User: How can an antibody grip a site made mostly of loops, where oily aromatic rings lie among charged side chains? The target is a bacterial YbhB/YbcL family Raf kinase inhibitor-like protein.

Target: MDFTLSSTSLTPGQSVPKHFIFNGFGCQGDNISPALSWEGAPVETKSFAVTVFDPDAPTDHGWWHWAVVNIPSHVNSLEEGASNNRTLPKEAIEVITDFNKTGYGGPCPPKGDKPHRYIFTVHALRKELDVRPNTNGVSIEKKIEANSLARASFTVQYGR

Starting Fv: VH: QVQLQQSGAEVKKPGSSVKVSCKASGGSFDLDVISWVRQAPGQGLEWMGGIMTIFGTTNYAQKFQGRVTITADESTSTAYMELSSLRSEDTAVYYCAQGYPPSMIFNYWGKGTLVTVSS VL: SYVLTQPPSASGTPGQRVAISCSGSNSNSGRRKVHWYQQLPGAAPKLLIYSSSKRPSGVPDRFSGSNSGTSASLAISRLQSEDEADYYCAAFQSSPRVHVFGGGTKVTVL

Model: It has to cover the rings while giving buried polar groups partners. Every structure here is modeled, so every binding effect is a prediction. Numbering is sequential along each chain; binder residues carry VH or VL, and all others are the target's.

User: Could VH Asp32Ile, VH Tyr100Val, VH Pro101Tyr and VL Ser94His tighten the hold?

Model: No, the predicted hold is looser. The three original VH residues lie against Phe25, and VL Ser94 hydrogen-bonds to Asp60 and His61. The variant has no reliable pose, so the damage is hard to locate.

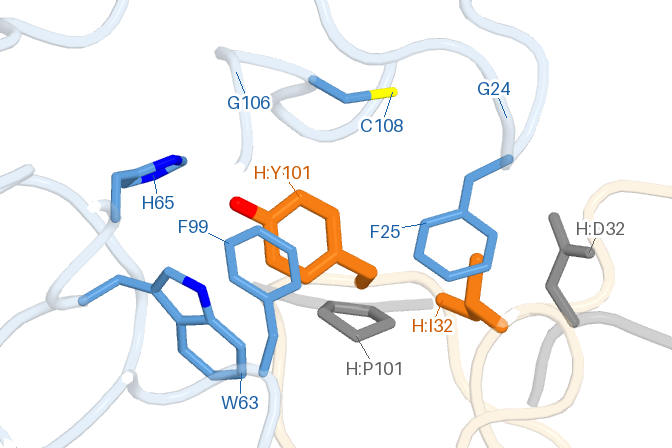
VH Pro101Tyr and VH Asp32Ile near Phe25 and Trp63, with old side chains gray, new ones orange and target residues blue. Here and below, any dashes link polar atoms that lie close in one sampled model; the discussion ignores those that don't recur across predictions.

User: With VH Asp32Asn and VH Pro102Thr, would binding get stronger?

Model: No, it is predicted to weaken sharply. VH Asp32 bonds to Phe25's backbone, and VH Pro102 nestles against Ala57, Trp63, Pro109 and Pro110. Where their replacements sit is uncertain.

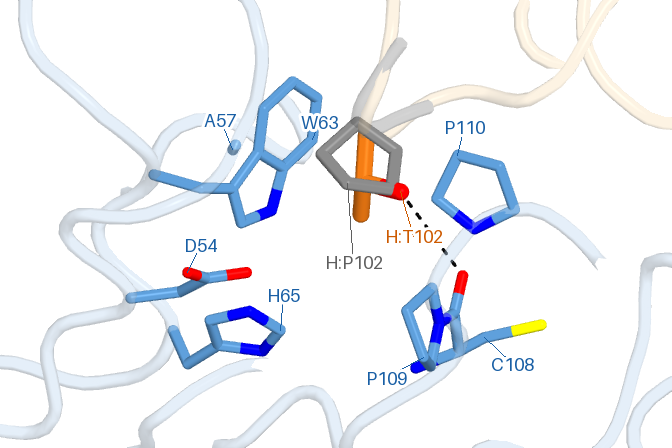
VH Pro102Thr near Ala57, Trp63 and Pro110.

User: Would VH Pro101Met with VL Arg97Gly mature affinity?

Model: No, computed affinity erodes, and the pose becomes doubtful. Methionine loosens a loop resting on Phe25 and Trp63, and glycine cannot keep arginine's salt bridge to Asp98. Either could be responsible.

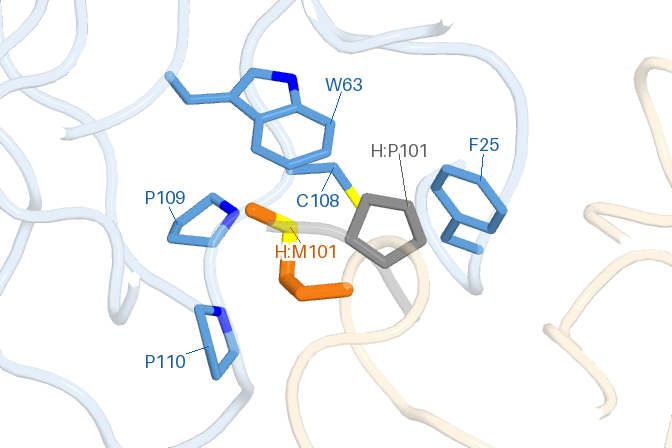
VH Pro101Met near Phe25 and Trp63.

User: Would a variant with VH Phe55Ile, VH Thr58Ile, VH Pro102Val and VL Lys33Leu outcompete the incumbent, the best design so far?

Model: No, it is expected to lose badly, with no dependable placement. VH Thr58 only grazes Asn100, but the swaps also remove VH Phe55's ring from Phe22, Phe99 and Lys101, VH Pro102 from Trp63, and VL Lys33 from Pro58. Greasy replacements apparently aren't enough.

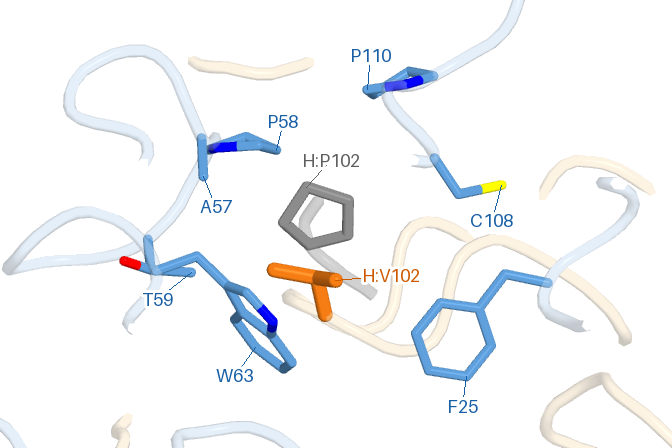
VH Pro102Val near Ala57, Trp63 and Pro110.

User: Could VH Phe55Leu and VH Pro102Leu give a tighter grip?

Model: No, the modeled grip loosens and the pose is unresolved. Leucine is hydrophobic, but perhaps lacks the flat face that suits Phe22 and Phe99, or the compactness that fits beside Trp63.

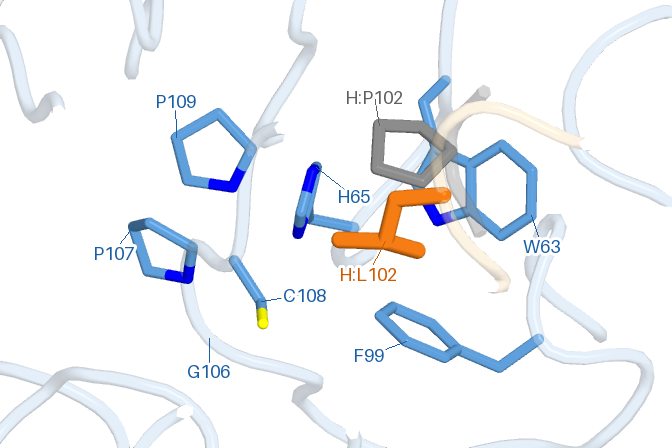
VH Pro102Leu near Trp63, Cys108 and Pro109.

User: Would VH Met52Trp and VH Tyr100Phe strengthen binding?

Model: No, predicted binding stays about the same. Where methionine skims Asp98 and Phe99, tryptophan presses on Trp63, Phe99 and Asn100, and VH Thr57 gains a bond to Asn100. VH Phe100, however, loses tyrosine's contact with Phe25, so gain and loss may cancel.

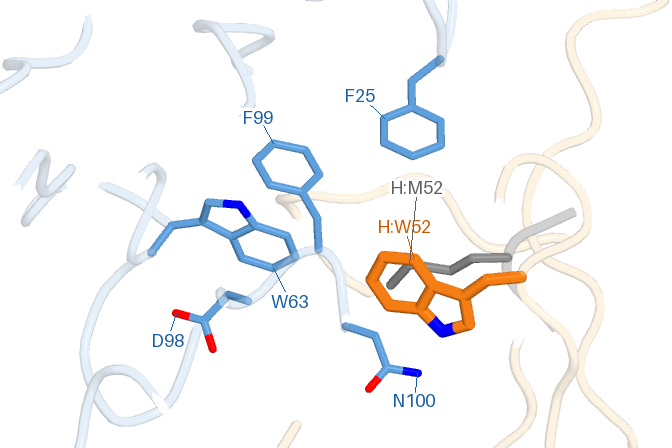
VH Met52Trp near Trp63, Phe99 and Asn100.

User: Are VH Asp32Ala and VH Ile54Val affinity-maturing together?

Model: No, predicted affinity falls. Alanine gives up the backbone bond and scarcely reaches Phe25; valine keeps Phe25 but loses Phe22. Contacts with Pro110 and Asp113 also go. Shorter side chains probably leave the rings less covered.

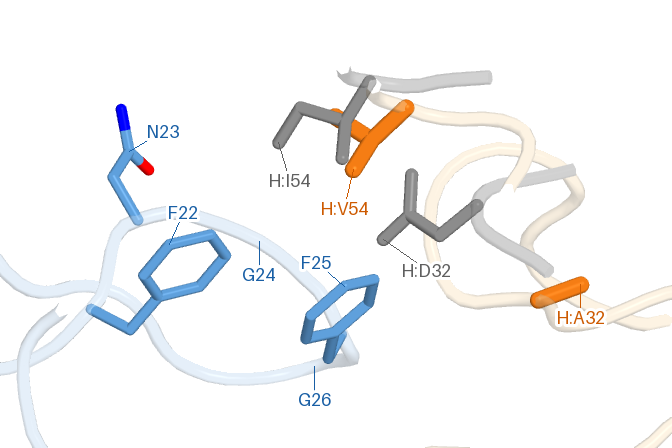
VH Ile54Val and VH Asp32Ala near Phe22 and Phe25.

User: Would VH Ile54Asp with VH Tyr100Arg beat the incumbent?

Model: No, it is expected to lose, and finds no convincing pose. Both original residues touch Phe25, and VH Ile54 also touches Phe22. Burying aspartate against those rings would plausibly cost it water with nothing in return.

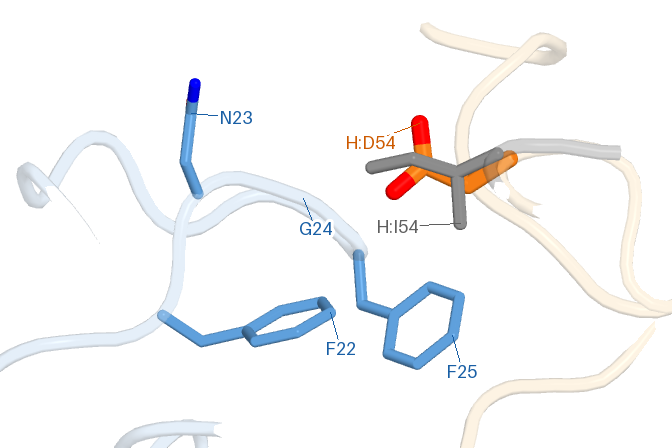
VH Ile54Asp near Phe22 and Phe25.

User: Could VH Asn59Asp and VH Tyr100Gln tighten the hold?

Model: Yes, the computed hold is tighter, and this becomes the incumbent. VH Asp59 turns a glancing contact with Asn100 into a hydrogen bond, as suits a carboxylate facing an amide. VH Gln100 only brushes Phe25, Gly26 and Arg160, suggesting tyrosine's ring is dispensable. This step cannot divide the credit.

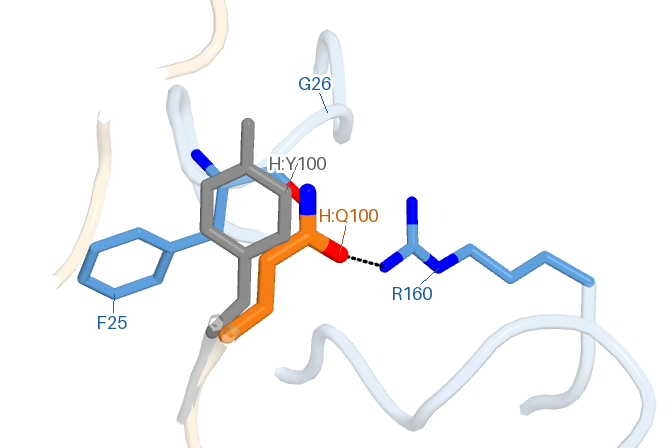
VH Tyr100Gln near Phe25, Gly26 and Arg160.

User: If the binder carried VL Gln93Ser and VL Ser94Thr, would it bind more strongly?

Model: Yes, predicted binding strengthens, and both swaps carry forward. VL Ser93 hydrogen-bonds to Asp60, which glutamine hardly reaches. VL Thr94 drops His61 but keeps its backbone bond to Asp60 and, with its extra methyl, lies against Thr59, Trp63 and Asp98. VL Ser95 also gains Asn136 and Val138. Small hydroxyl residues seem to let this loop sit closer.

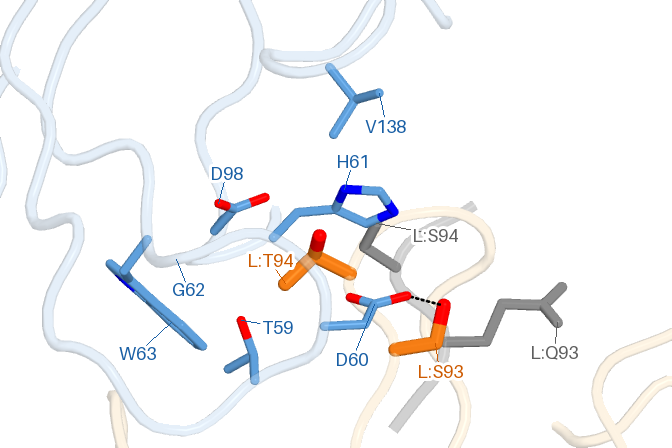
VL Ser94Thr and VL Gln93Ser near Thr59, Asp60 and Trp63.

User: Would VH Asp32Ile, VH Phe55Glu, VH Pro102Thr and VH Ser103Phe improve affinity?

Model: No, modeled affinity drops steeply, leaving no trustworthy pose. Contacts with Phe25 and Trp63 are both altered. Glutamate may sit poorly against Phe22 and Phe99, and phenylalanine may crowd Pro58, where serine fits.

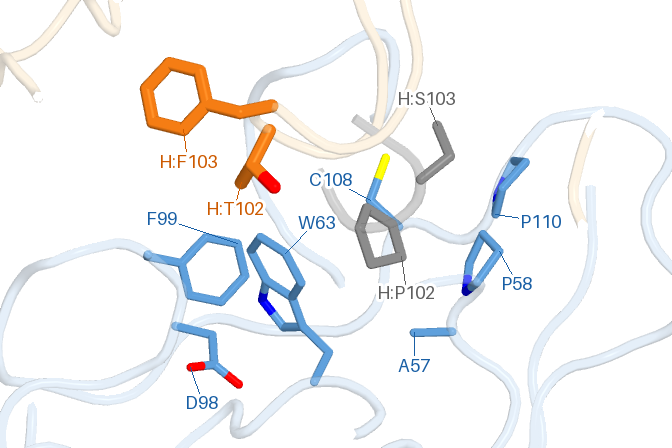
VH Pro102Thr and VH Ser103Phe near Pro58, Trp63 and Pro110, with the variant laid onto the earlier design's pose.

User: Would VH Asp32Asn with VH Gln100Glu outcompete the incumbent?

Model: Plausibly not; they are predicted to be evenly matched, so the incumbent stays. VH Glu100 rests on Phe25 and adds a salt bridge to Arg160, while VH Asn32 eases off Phe25. The bridge may do little more than repay the water it displaces.

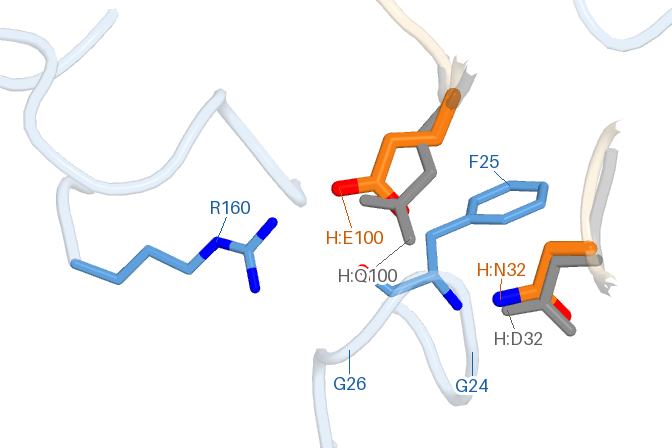
VH Gln100Glu and VH Asp32Asn near Phe25 and Arg160.

User: Could VH Asp59Gly and VL Phe92Leu firm up the hold?

Model: No, the predicted hold is far looser, with no clear pose. Glycine cannot keep the side-chain bond to Asn100. VL Phe92 leans on Trp63 while its backbone pairs with Asp60, so losing the ring might unsettle both contacts.

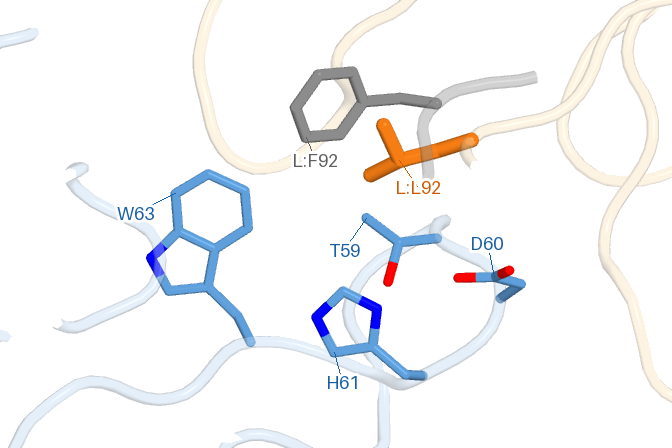
VL Phe92Leu near Asp60 and Trp63.

User: Would VH Asp32Asn, VH Pro102Thr, VL Arg32His and VL Phe92Tyr strengthen binding?

Model: Yes, computed binding gets stronger, making this the incumbent. VL Tyr92 keeps Trp63 and the Asp60 backbone bond, and adds Thr59. VH Asn32 stays on Phe25, where VH Phe55 arrives and VH Gln100 leaves. VH Thr102 retains Trp63 but sheds Ala57 and Pro110. VL Arg97 trades a bond to Asp98's backbone for one to Asn100. Neither residue at VL 32 makes steady contact.

The same VH pair fares badly in the second step, so its effect seems to depend on the surrounding sequence, in a way the contacts don't explain.

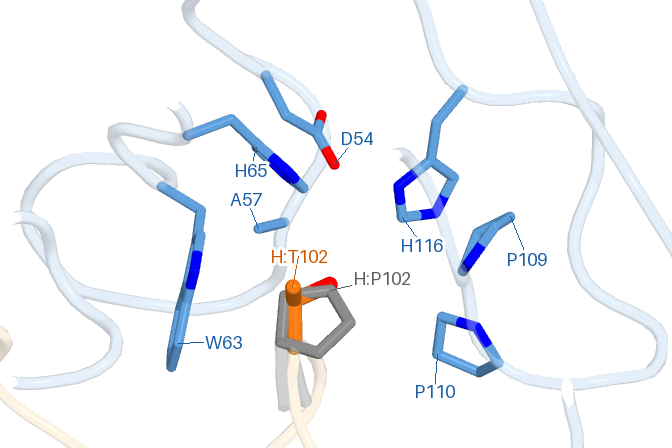
VH Pro102Thr near Ala57, Trp63 and Pro110.

User: Do VH Ser28Asp and VH Asp59Asn mature affinity?

Model: No, predicted affinity erodes. VH 28 stays clear of the target, and VH 59 only grazes Asn100, before and after. Elsewhere, VH Ser103 slips off Pro58 and VL Thr94 off Trp63, suggesting an indirect shift.

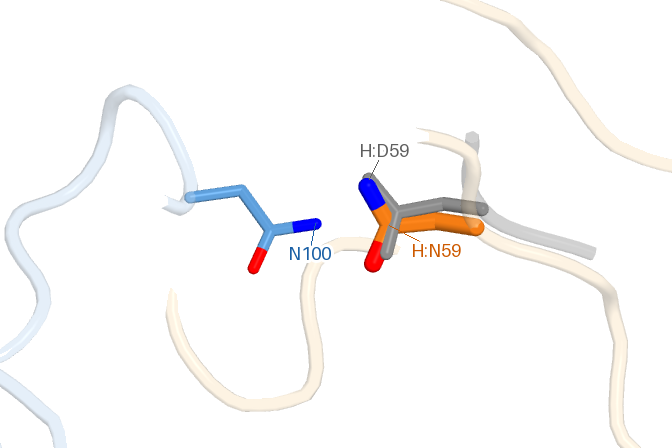
VH Asp59Asn near Asn100.

User: Would VH Asn32Glu with VH Thr102Ser displace the incumbent?

Model: No, it is expected to lose heavily. The longer, charged glutamate largely leaves Phe25. Serine keeps Trp63 and even adds a bond to Cys108's backbone, though it lacks threonine's methyl. The contacts hardly account for so large a drop.

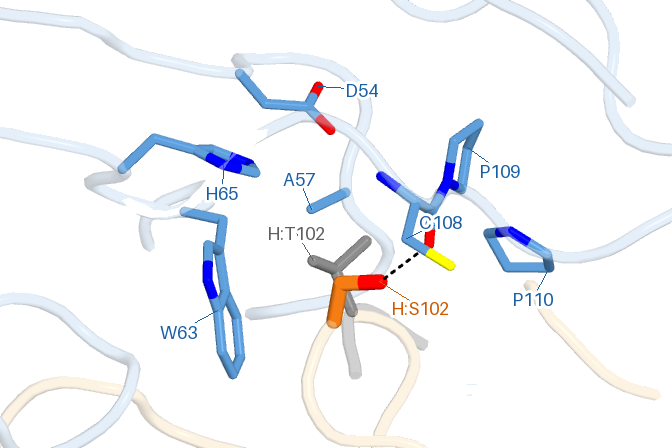
VH Thr102Ser near Trp63 and Cys108.

User: Which design comes out best, and what does this target want?

Model: The fourteenth step's design has a confidently modeled interface and is predicted to bind far better than the start. It carries Asp32Asn, Asn59Asp, Tyr100Gln and Pro102Thr in VH, and Arg32His, Phe92Tyr, Gln93Ser and Ser94Thr in VL.

Its sequence: VH: QVQLQQSGAEVKKPGSSVKVSCKASGGSFDLNVISWVRQAPGQGLEWMGGIMTIFGTTDYAQKFQGRVTITADESTSTAYMELSSLRSEDTAVYYCAQGQPTSMIFNYWGKGTLVTVSS VL: SYVLTQPPSASGTPGQRVAISCSGSNSNSGRHKVHWYQQLPGAAPKLLIYSSSKRPSGVPDRFSGSNSGTSASLAISRLQSEDEADYYCAAYSTSPRVHVFGGGTKVTVL

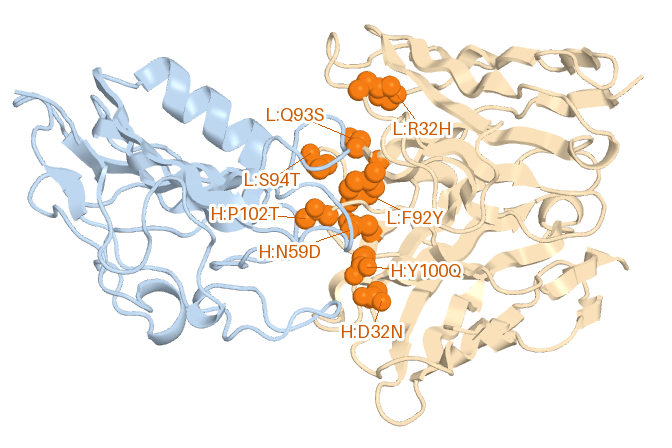
The whole final complex, with the target pale blue, the binder pale orange and side chains that differ from the start as orange spheres.

The predictions favor close, largely nonpolar cover for the target's rings: VH Ile54, Phe55 and Pro101 around Phe25, and VH Met52, Pro101, Met104 and an aromatic VL 92 around Trp63. They favor compact residues nearby, asparagine or aspartate at VH 32 and proline or, depending on context, threonine at VH 102.

For the polar edges, they favor small hydroxyl residues at VL 93 and 94 facing Asp60, VH Asp59 and VL Arg97 near Asn100, and VL Lys54 opposite Asp113. VH 100 tolerates a polar side chain.

Though all the evidence comes from combined swaps, the predictions argue against losing the rings at VH 55 or VL 92, replacing VH Pro101, and shortening or charging VH 54.